The binder covers a patch of β-strands and neighboring loops on a siphovirus-type tail component from Bacilli, reaching as far as the target's N-terminus.

Target sequence: MNEVFFDGMASFGDWGLYLTSLTIDAPKPKEIYVEIPNGDGALDLTEALTGEVHYESRPFEAVFAIKPETYSVDLERWLIGYLNGKQRTIRTKEEPGYYLVGRCATSLKNDGVLAVLTVKATCKPWKYKNDVTAINMTIGASGTLTINLTNERKRVIPTITASAAVTVVFNGQTISVNAGTQRLTNIALSYGDNVMTITGAESTTVLFEYQEGAL

Starting binder, a 64-residue minibinder: GRRRVYDPDKGEDFEFDEDDEEVSELYEVYQLLQRSKDVSKKTKRSFRKQFREVAEEALLAAQQ

Modelled complex:
Amino acid sequence: MNEVFFDGMASFGDWGLYLTSLTIDAPKPKEIYVEIPNGDGALDLTEALTGEVHYESRPFEAVFAIKPETYSVDLERWLIGYLNGKQRTIRTKEEPGYYLVGRCATSLKNDGVLAVLTVKATCKPWKYKNDVTAINMTIGASGTLTINLTNERKRVIPTITASAAVTVVFNGQTISVNAGTQRLTNIALSYGDNVMTITGAESTTVLFEYQEGAL
Amino acid sequence: GRRRVYDPDKGEDFEFDEDDEEVSELYEVYQLLQRSKDVSKKTKRSFRKQFREVAEEALLAAQQ
Repeated sequence: MNEVFFDGMASFGDWGLYLTSLTIDAPKPKEIYVEIPNGDGALDLTEALTGEVHYESRPFEAVFAIKPETYSVDLERWLIGYLNGKQRTIRTKEEPGYYLVGRCATSLKNDGVLAVLTVKATCKPWKYKNDVTAINMTIGASGTLTINLTNERKRVIPTITASAAVTVVFNGQTISVNAGTQRLTNIALSYGDNVMTITGAESTTVLFEYQEGAL
Repeated sequence: GRRRVYDPDKGEDFEFDEDDEEVSELYEVYQLLQRSKDVSKKTKRSFRKQFREVAEEALLAAQQ
């Protein structure tokens, strides 16, 4: 049976709801244009502050049918209490391996034939991967290792855990990484391949962890 | 056995296996949606498409 998951609650498996319509829109880009006095057209400043596009919230809507033998005032009270006004993680079969984060709003109508629950959510624009990406490596006898960290469209700063201090060369910068766990703004992954060279003592371990996201 | 359902968007019938529990449950919901006044034409059409896909998939699986 097709369904939607809200923070691990299954719309069919836990509540007996039948998913009748599901709409997940693309988020609108935040475009910035400034008129040019006495000139042609406008300046496109969309990426001027950060060097990347930023997005408005992602609209989500799911419509559920509730059979009359399943409907009760207690069920309605439960559904509204769990969903209405709450921020939930939302998983669908259409996007396996990803989840949305959205603030839900509910509307329920019952005409005596069946009840219809509409759940709208204002979601963060990114789809997040269920699993955190983890890349673990060990420095060998040469003391130098070149790695590639692949990343989806969302720019991300990985959490780095090193057993001893290392030096990372990335994007033309030489970056010192202390032993322990840290996040460094100079090591931010862009879409696609992120190649870096790590130098340190033999047997040093370095773990990169990051939450990937897609549009 | 098999049962026929008219698809007004395609102008044709499609079949479902009435012995399939999941498909039969979807058919029951489809009938309730058709009777309801609170359900938009868009929602009815969306569910009919979903029901037809599941019904036809189940028939193909049963032929194997």

Every structure and outcome here is computed by a model rather than measured.

The binder's first helix lies against target Met1, Tyr18, Thr20, Lys67, Val113 and Leu114. The following loop meets target Lys109 and Asp111, and the second helix runs along target Leu19 to Ser21. Each substitution is made in the binder, on the running best, which is initially the starting design.

With aspartate in place of Glu28, alanine in place of Leu32 and tyrosine in place of Ser36, predicted affinity is lower. The shortened residues lose a salt bridge to target Lys67 and packing on target Val113. The tyrosine finds new contacts around target Lys109, but the loop's hydrogen bonds to target Asp111 disappear. Any of these losses could contribute.

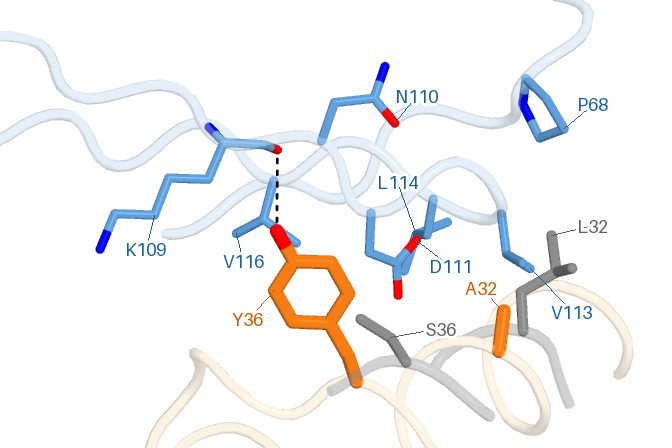
Tyrosine in place of Ser36 and alanine in place of Leu32 near target Asp111, Val113 and Leu114, with old side chains gray, new ones orange and target residues blue. Only one of the repeated predictions is pictured each time, with dashes for its possible hydrogen bonds; the discussion ignores those that don't recur across predictions.

Glutamate in place of Asp38, with tyrosine in place of Phe47, weakens predicted binding. The glutamate sits less close to the like charge of target Asp111 but gives up packing on target Lys109. The tyrosine rests on target Thr20 as phenylalanine does, and the two effects cannot be separated.

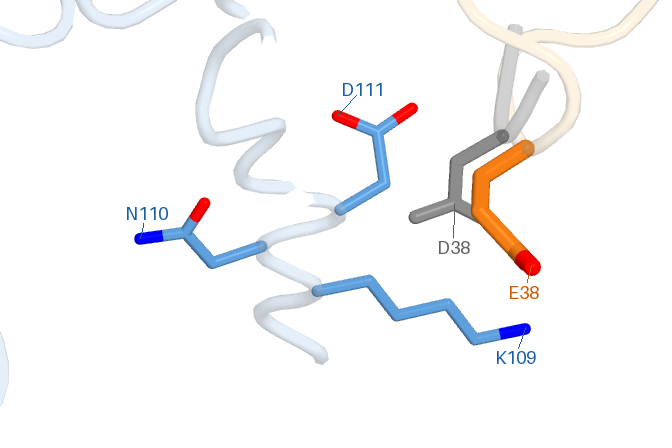
Glutamate in place of Asp38, beside target Lys109, Asn110 and Asp111.

The variant with aspartate in place of Val39 is predicted to preserve affinity. Either side chain only grazes target Val116, which may explain why a charge is tolerated at this loop position. The starting design remains the running best.

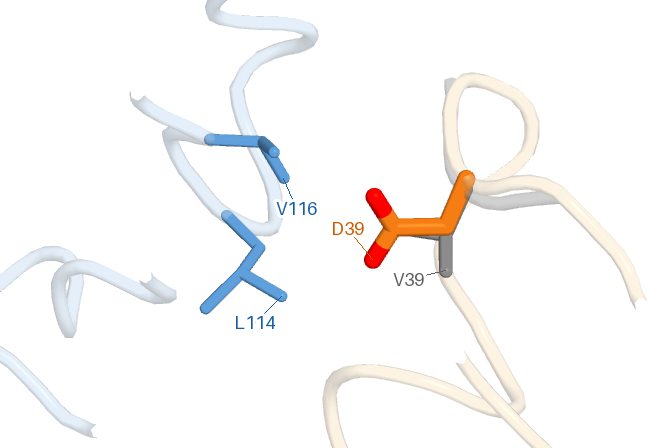
Aspartate in place of Val39, near target Leu114 and Val116.

Glutamine in place of Arg35 and alanine in place of Phe47 make the predicted interaction much weaker. The model cannot place this variant reliably. The original residues pack on target Val113 and Thr20, respectively, so smaller side chains may withdraw support from both helices.

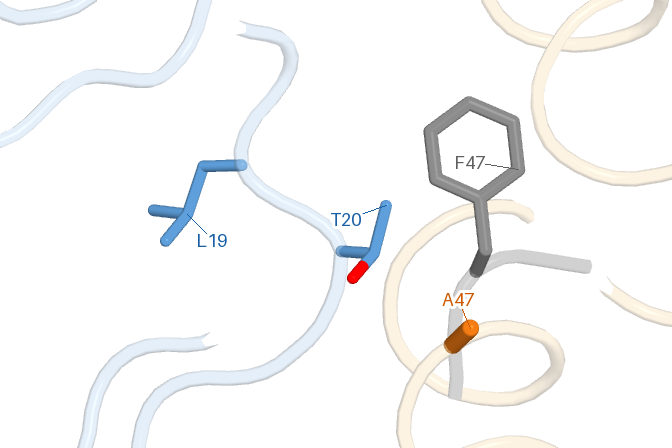
Alanine in place of Phe47, by target Leu19 and Thr20.

The variant with isoleucine in place of Leu33 loses heavily on predicted affinity. Leucine lies against target Thr20 and Leu114, whereas its isomer yields no dependable binding pose. Isoleucine branches next to the backbone, and that shape may fit poorly at this point in the first helix.

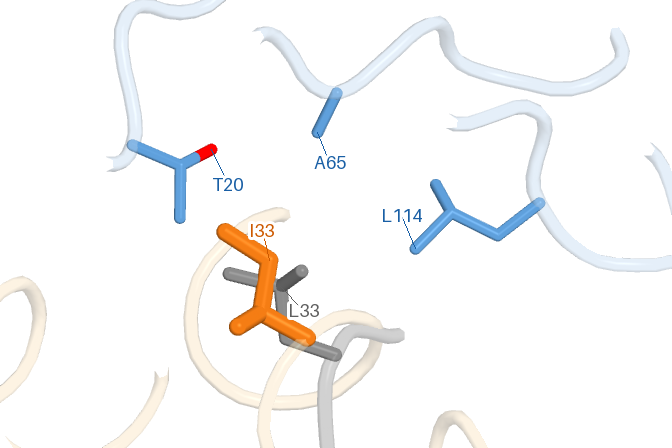
Isoleucine in place of Leu33, among target Thr20, Ala65 and Leu114.

By the model's reckoning, serine in place of Glu22 gives a weaker binder. Glutamate packs on target Met1 and hydrogen-bonds to its backbone. Serine keeps no lasting contact, probably because it is too short to reach.

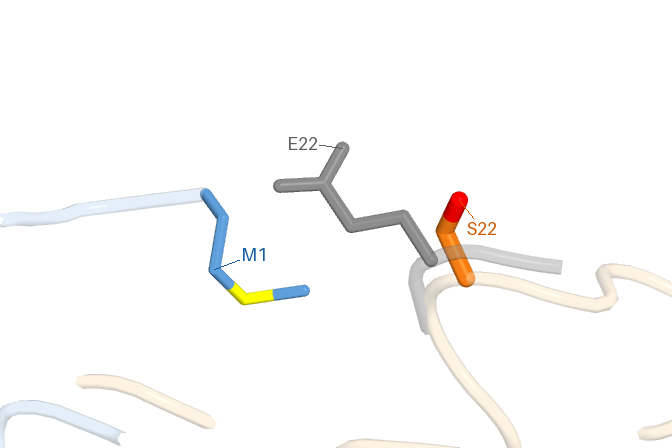
Serine in place of Glu22, near target Met1.

With leucine in place of Asp38, predicted affinity is higher. Leucine keeps the packing on target Lys109 and Asp111 and extends it to Asn110 and Val116. The likely benefit is twofold: a negative charge no longer faces target Asp111, and a nonpolar side chain covers more surface. This variant becomes the running best.

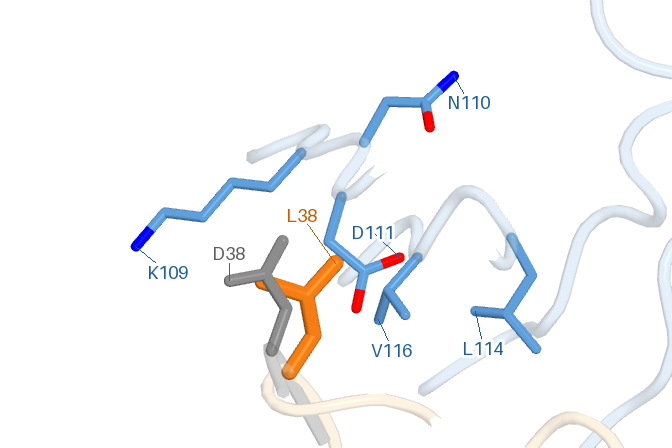
Leucine in place of Asp38, with target Lys109, Asn110, Asp111 and Val116.

Arginine in place of Glu25, with leucine in place of Glu28, greatly weakens predicted binding, and the binder's position becomes uncertain. In the running best, Glu25 hydrogen-bonds to target Tyr18, and Glu28 pairs with target Lys67. Removing both acids and adding a positive charge near that lysine plausibly outweighs any relief of repulsion from target Glu69.

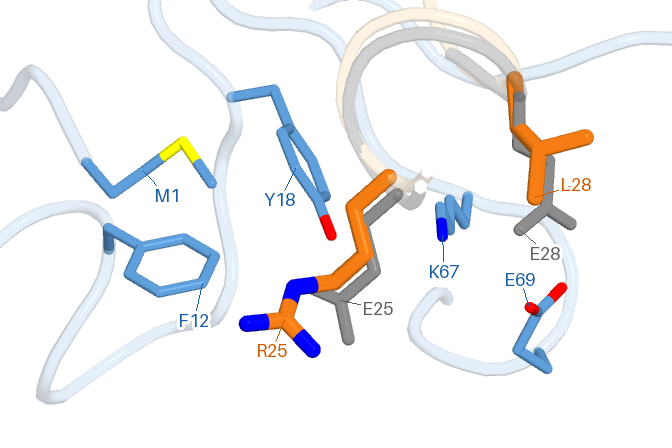
Arginine in place of Glu25 and leucine in place of Glu28, near target Tyr18, Lys67 and Glu69.

Isoleucine in place of Leu38, together with phenylalanine in place of Lys42, is predicted to enhance affinity. Isoleucine touches the same target residues as leucine. Phenylalanine, in the second helix, only brushes target Ser21 and Thr23, and lysine likewise barely reaches Thr23. The contacts do not explain the gain, and both substitutions are carried forward.

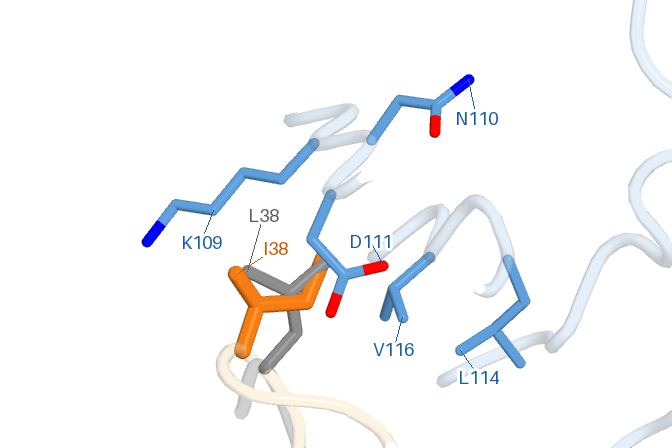
Isoleucine in place of Leu38, with target Lys109, Asn110, Asp111 and Val116.

Tyrosine in place of Leu26 and methionine in place of Leu33 make the predicted interaction neither stronger nor weaker. Tyrosine takes over the packing on target Met1. Methionine keeps target Thr20 but lets go of Leu114, which binder Leu32 picks up while leaving target Val113. The exchange appears even, and the running best stands.

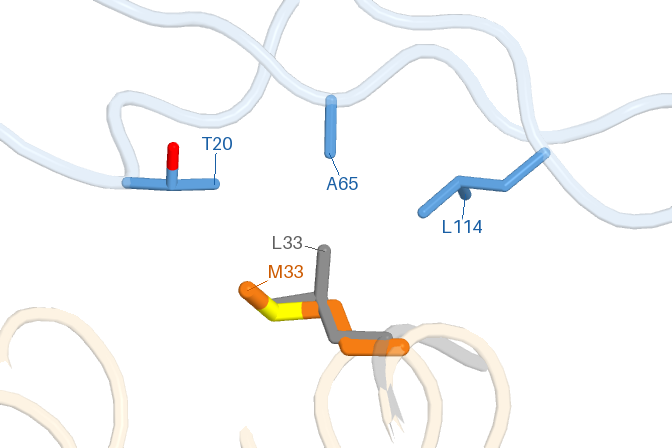
Methionine in place of Leu33, among target Thr20, Ala65 and Leu114.

The variant with glycine in place of Leu26, alanine in place of Val29 and isoleucine in place of Phe47 loses by a wide margin on predicted affinity. No trustworthy pose emerges. The original residues cover target Met1, Tyr18 and Thr20, respectively. All the replacements are smaller, and glycine may also loosen the helix.

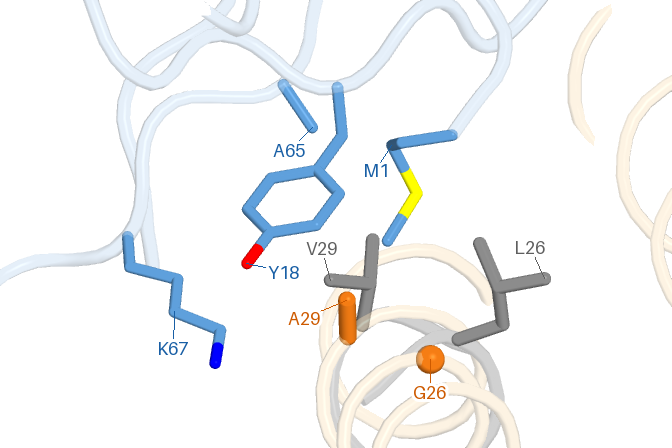
Alanine in place of Val29 and glycine in place of Leu26, laid onto the earlier design's pose near target Met1, Tyr18 and Lys67.

Methionine in place of Leu33, on its own, gives a binder modelled to be about as good as the running best, and is not retained. Again it touches target Thr20 without Leu114. Flexible, unbranched methionine seems to fit where isoleucine does not, suggesting that shape matters here as well as hydrophobicity.

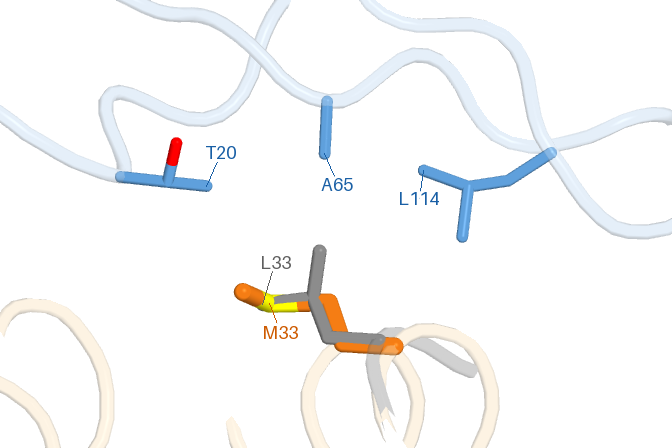
Methionine in place of Leu33 as a single substitution, near target Thr20, Ala65 and Leu114.

With phenylalanine in place of Tyr30, predicted affinity is far lower. The tyrosine has no persistent target contact, while phenylalanine packs on target Thr20. However, binder Ser46 and Phe47 lose their hydrogen bonds to the backbone of that threonine, and Ser46 leaves target Ser21. The hydroxyl may therefore act indirectly, helping to position the second helix.

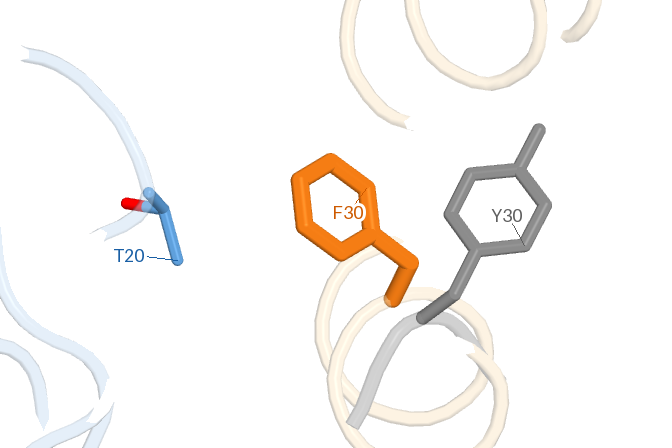
Phenylalanine in place of Tyr30, beside target Thr20.

Tyrosine in place of Leu26, methionine in place of Leu33 and aspartate in place of Thr43 strengthen predicted binding. Threonine only skims the target, whereas aspartate hydrogen-bonds to target Ser21 and packs on Val63. Binder Phe42 also settles on that serine. The tyrosine keeps target Met1 and now bonds to the backbone of Asn2, while methionine stays on target Thr20. Because the first two substitutions tie without it, aspartate appears to make the difference, at least in their company. All three enter the running best.

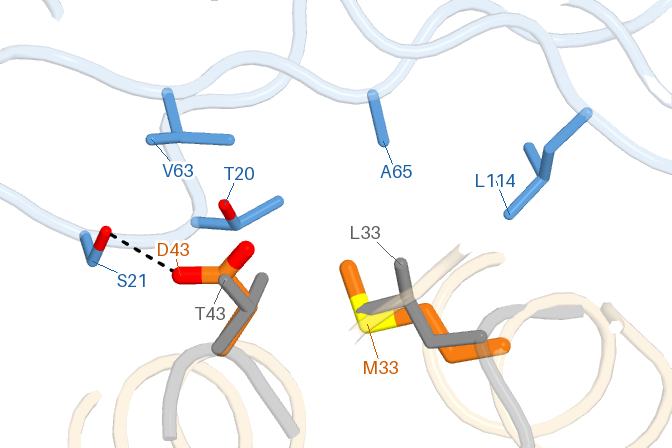
Methionine in place of Leu33 and aspartate in place of Thr43, with target Thr20, Ser21, Val63 and Leu114.

Tryptophan in place of Glu25 is predicted to lower affinity sharply. The glutamate rests on target Met1, and the variant has no well-defined placement. The bulky ring may crowd this site, or the acid may be needed near target Tyr18 and Lys67. Either reading also fits the earlier variant with arginine here.

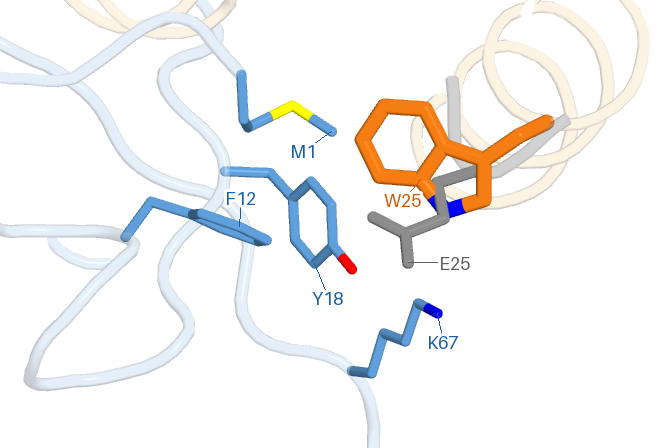
Tryptophan in place of Glu25, laid onto the earlier design's pose near target Met1, Phe12, Tyr18 and Lys67.

Serine in place of Glu22, isoleucine in place of Val29 and tyrosine in place of Asp43 make the predicted interaction much weaker. Serine again forfeits the hydrogen bond to target Met1, while isoleucine keeps valine's contacts with target Tyr18 and Lys67. Tyrosine trades the hydrogen bond to target Ser21 for one to Glu61, and binder Phe42 loses its packing on Ser21. Only the serine is known to be unfavorable by itself.

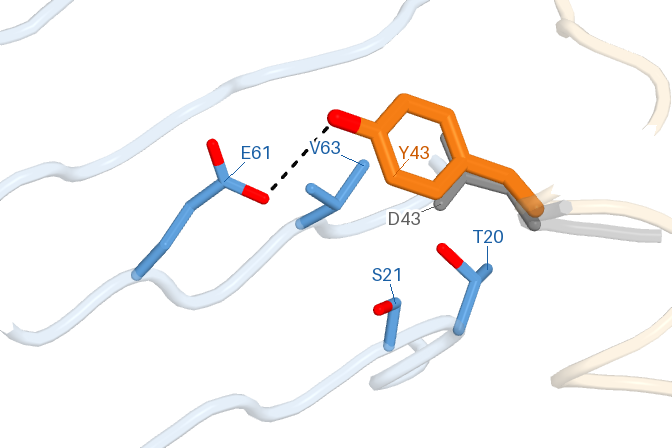
Tyrosine in place of Asp43, with target Ser21, Glu61 and Val63.

The variant with glutamate in place of Pro8, glycine in place of Ile38 and asparagine in place of Ser46 loses on predicted affinity. Position 8 makes no regular target contact either way. Glycine gives up nearly all the packing on target Lys109 to Asp111 and Val116. Asparagine still touches target Ser21 but lacks serine's bond to the Thr20 backbone. Both losses are plausible causes.

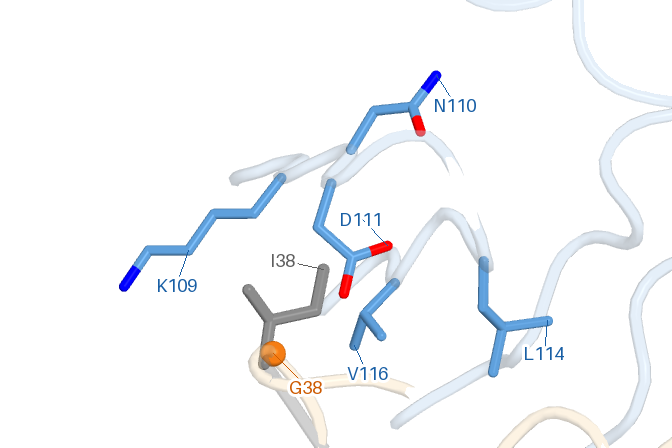
Glycine in place of Ile38, near target Lys109, Asn110, Asp111 and Val116.

By the model's reckoning, asparagine in place of Arg35, asparagine in place of Ser46 and glutamine in place of Phe47 give a far weaker binder. Its pose cannot be settled. The original residues pack on target Val113 and grip target Thr20 and Ser21, and the polar amides may be poor replacements, though none can be singled out.

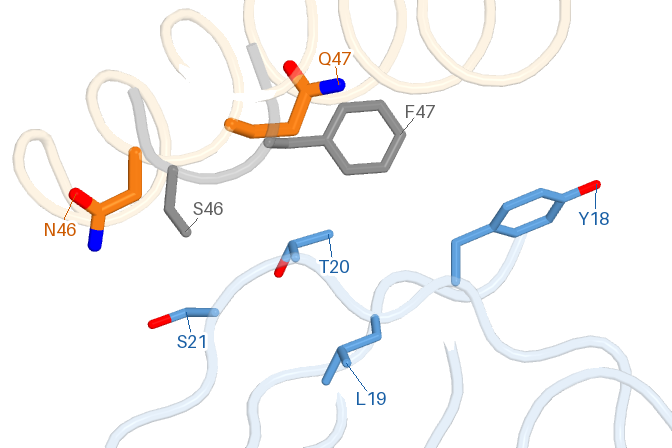
Asparagine in place of Ser46 and glutamine in place of Phe47, along target Tyr18 to Ser21.

The best design overall carries Tyr26, Met33, Ile38, Phe42 and Asp43. It is predicted to bind far better than the starting design, and the model is confident in its interface.

Final binder: GRRRVYDPDKGEDFEFDEDDEEVSEYYEVYQLMQRSKIVSKFDKRSFRKQFREVAEEALLAAQQ

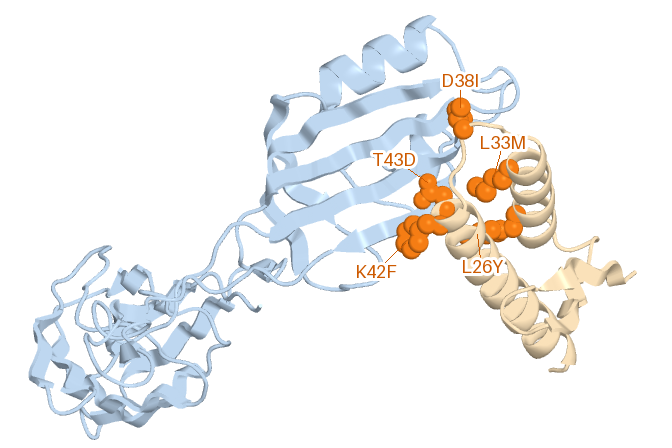
The whole final complex, with the target pale blue, the binder pale orange and side chains that differ from the start as orange spheres.

The predictions favor a binder that holds the target's Leu19 to Ser21 strand through hydrogen bonds from Ser46, Phe47, Gln50 and Asp43, with Phe47 also packing on target Thr20. In the loop, they favor a branched hydrophobic residue at binder position 38, covering target Lys109 to Asp111 and Val116, while binder Ser36 and Lys37 bond to Asp111. Along the first helix, the preferred pattern is glutamate at 22 and 25 and leucine or tyrosine at 26 against target Met1, glutamate at 28 for target Lys67, and leucine or methionine at 33 on target Thr20. Binder Val29 covers target Tyr18, and binder Leu32 and Arg35 cover target Val113.

The clearest things to avoid, each tested alone, are serine at 22, tryptophan at 25, phenylalanine at 30, isoleucine at 33 and aspartate at 38. Combined substitutions also caution, less directly, against shrinking the packing residues or replacing Ser46 and Phe47.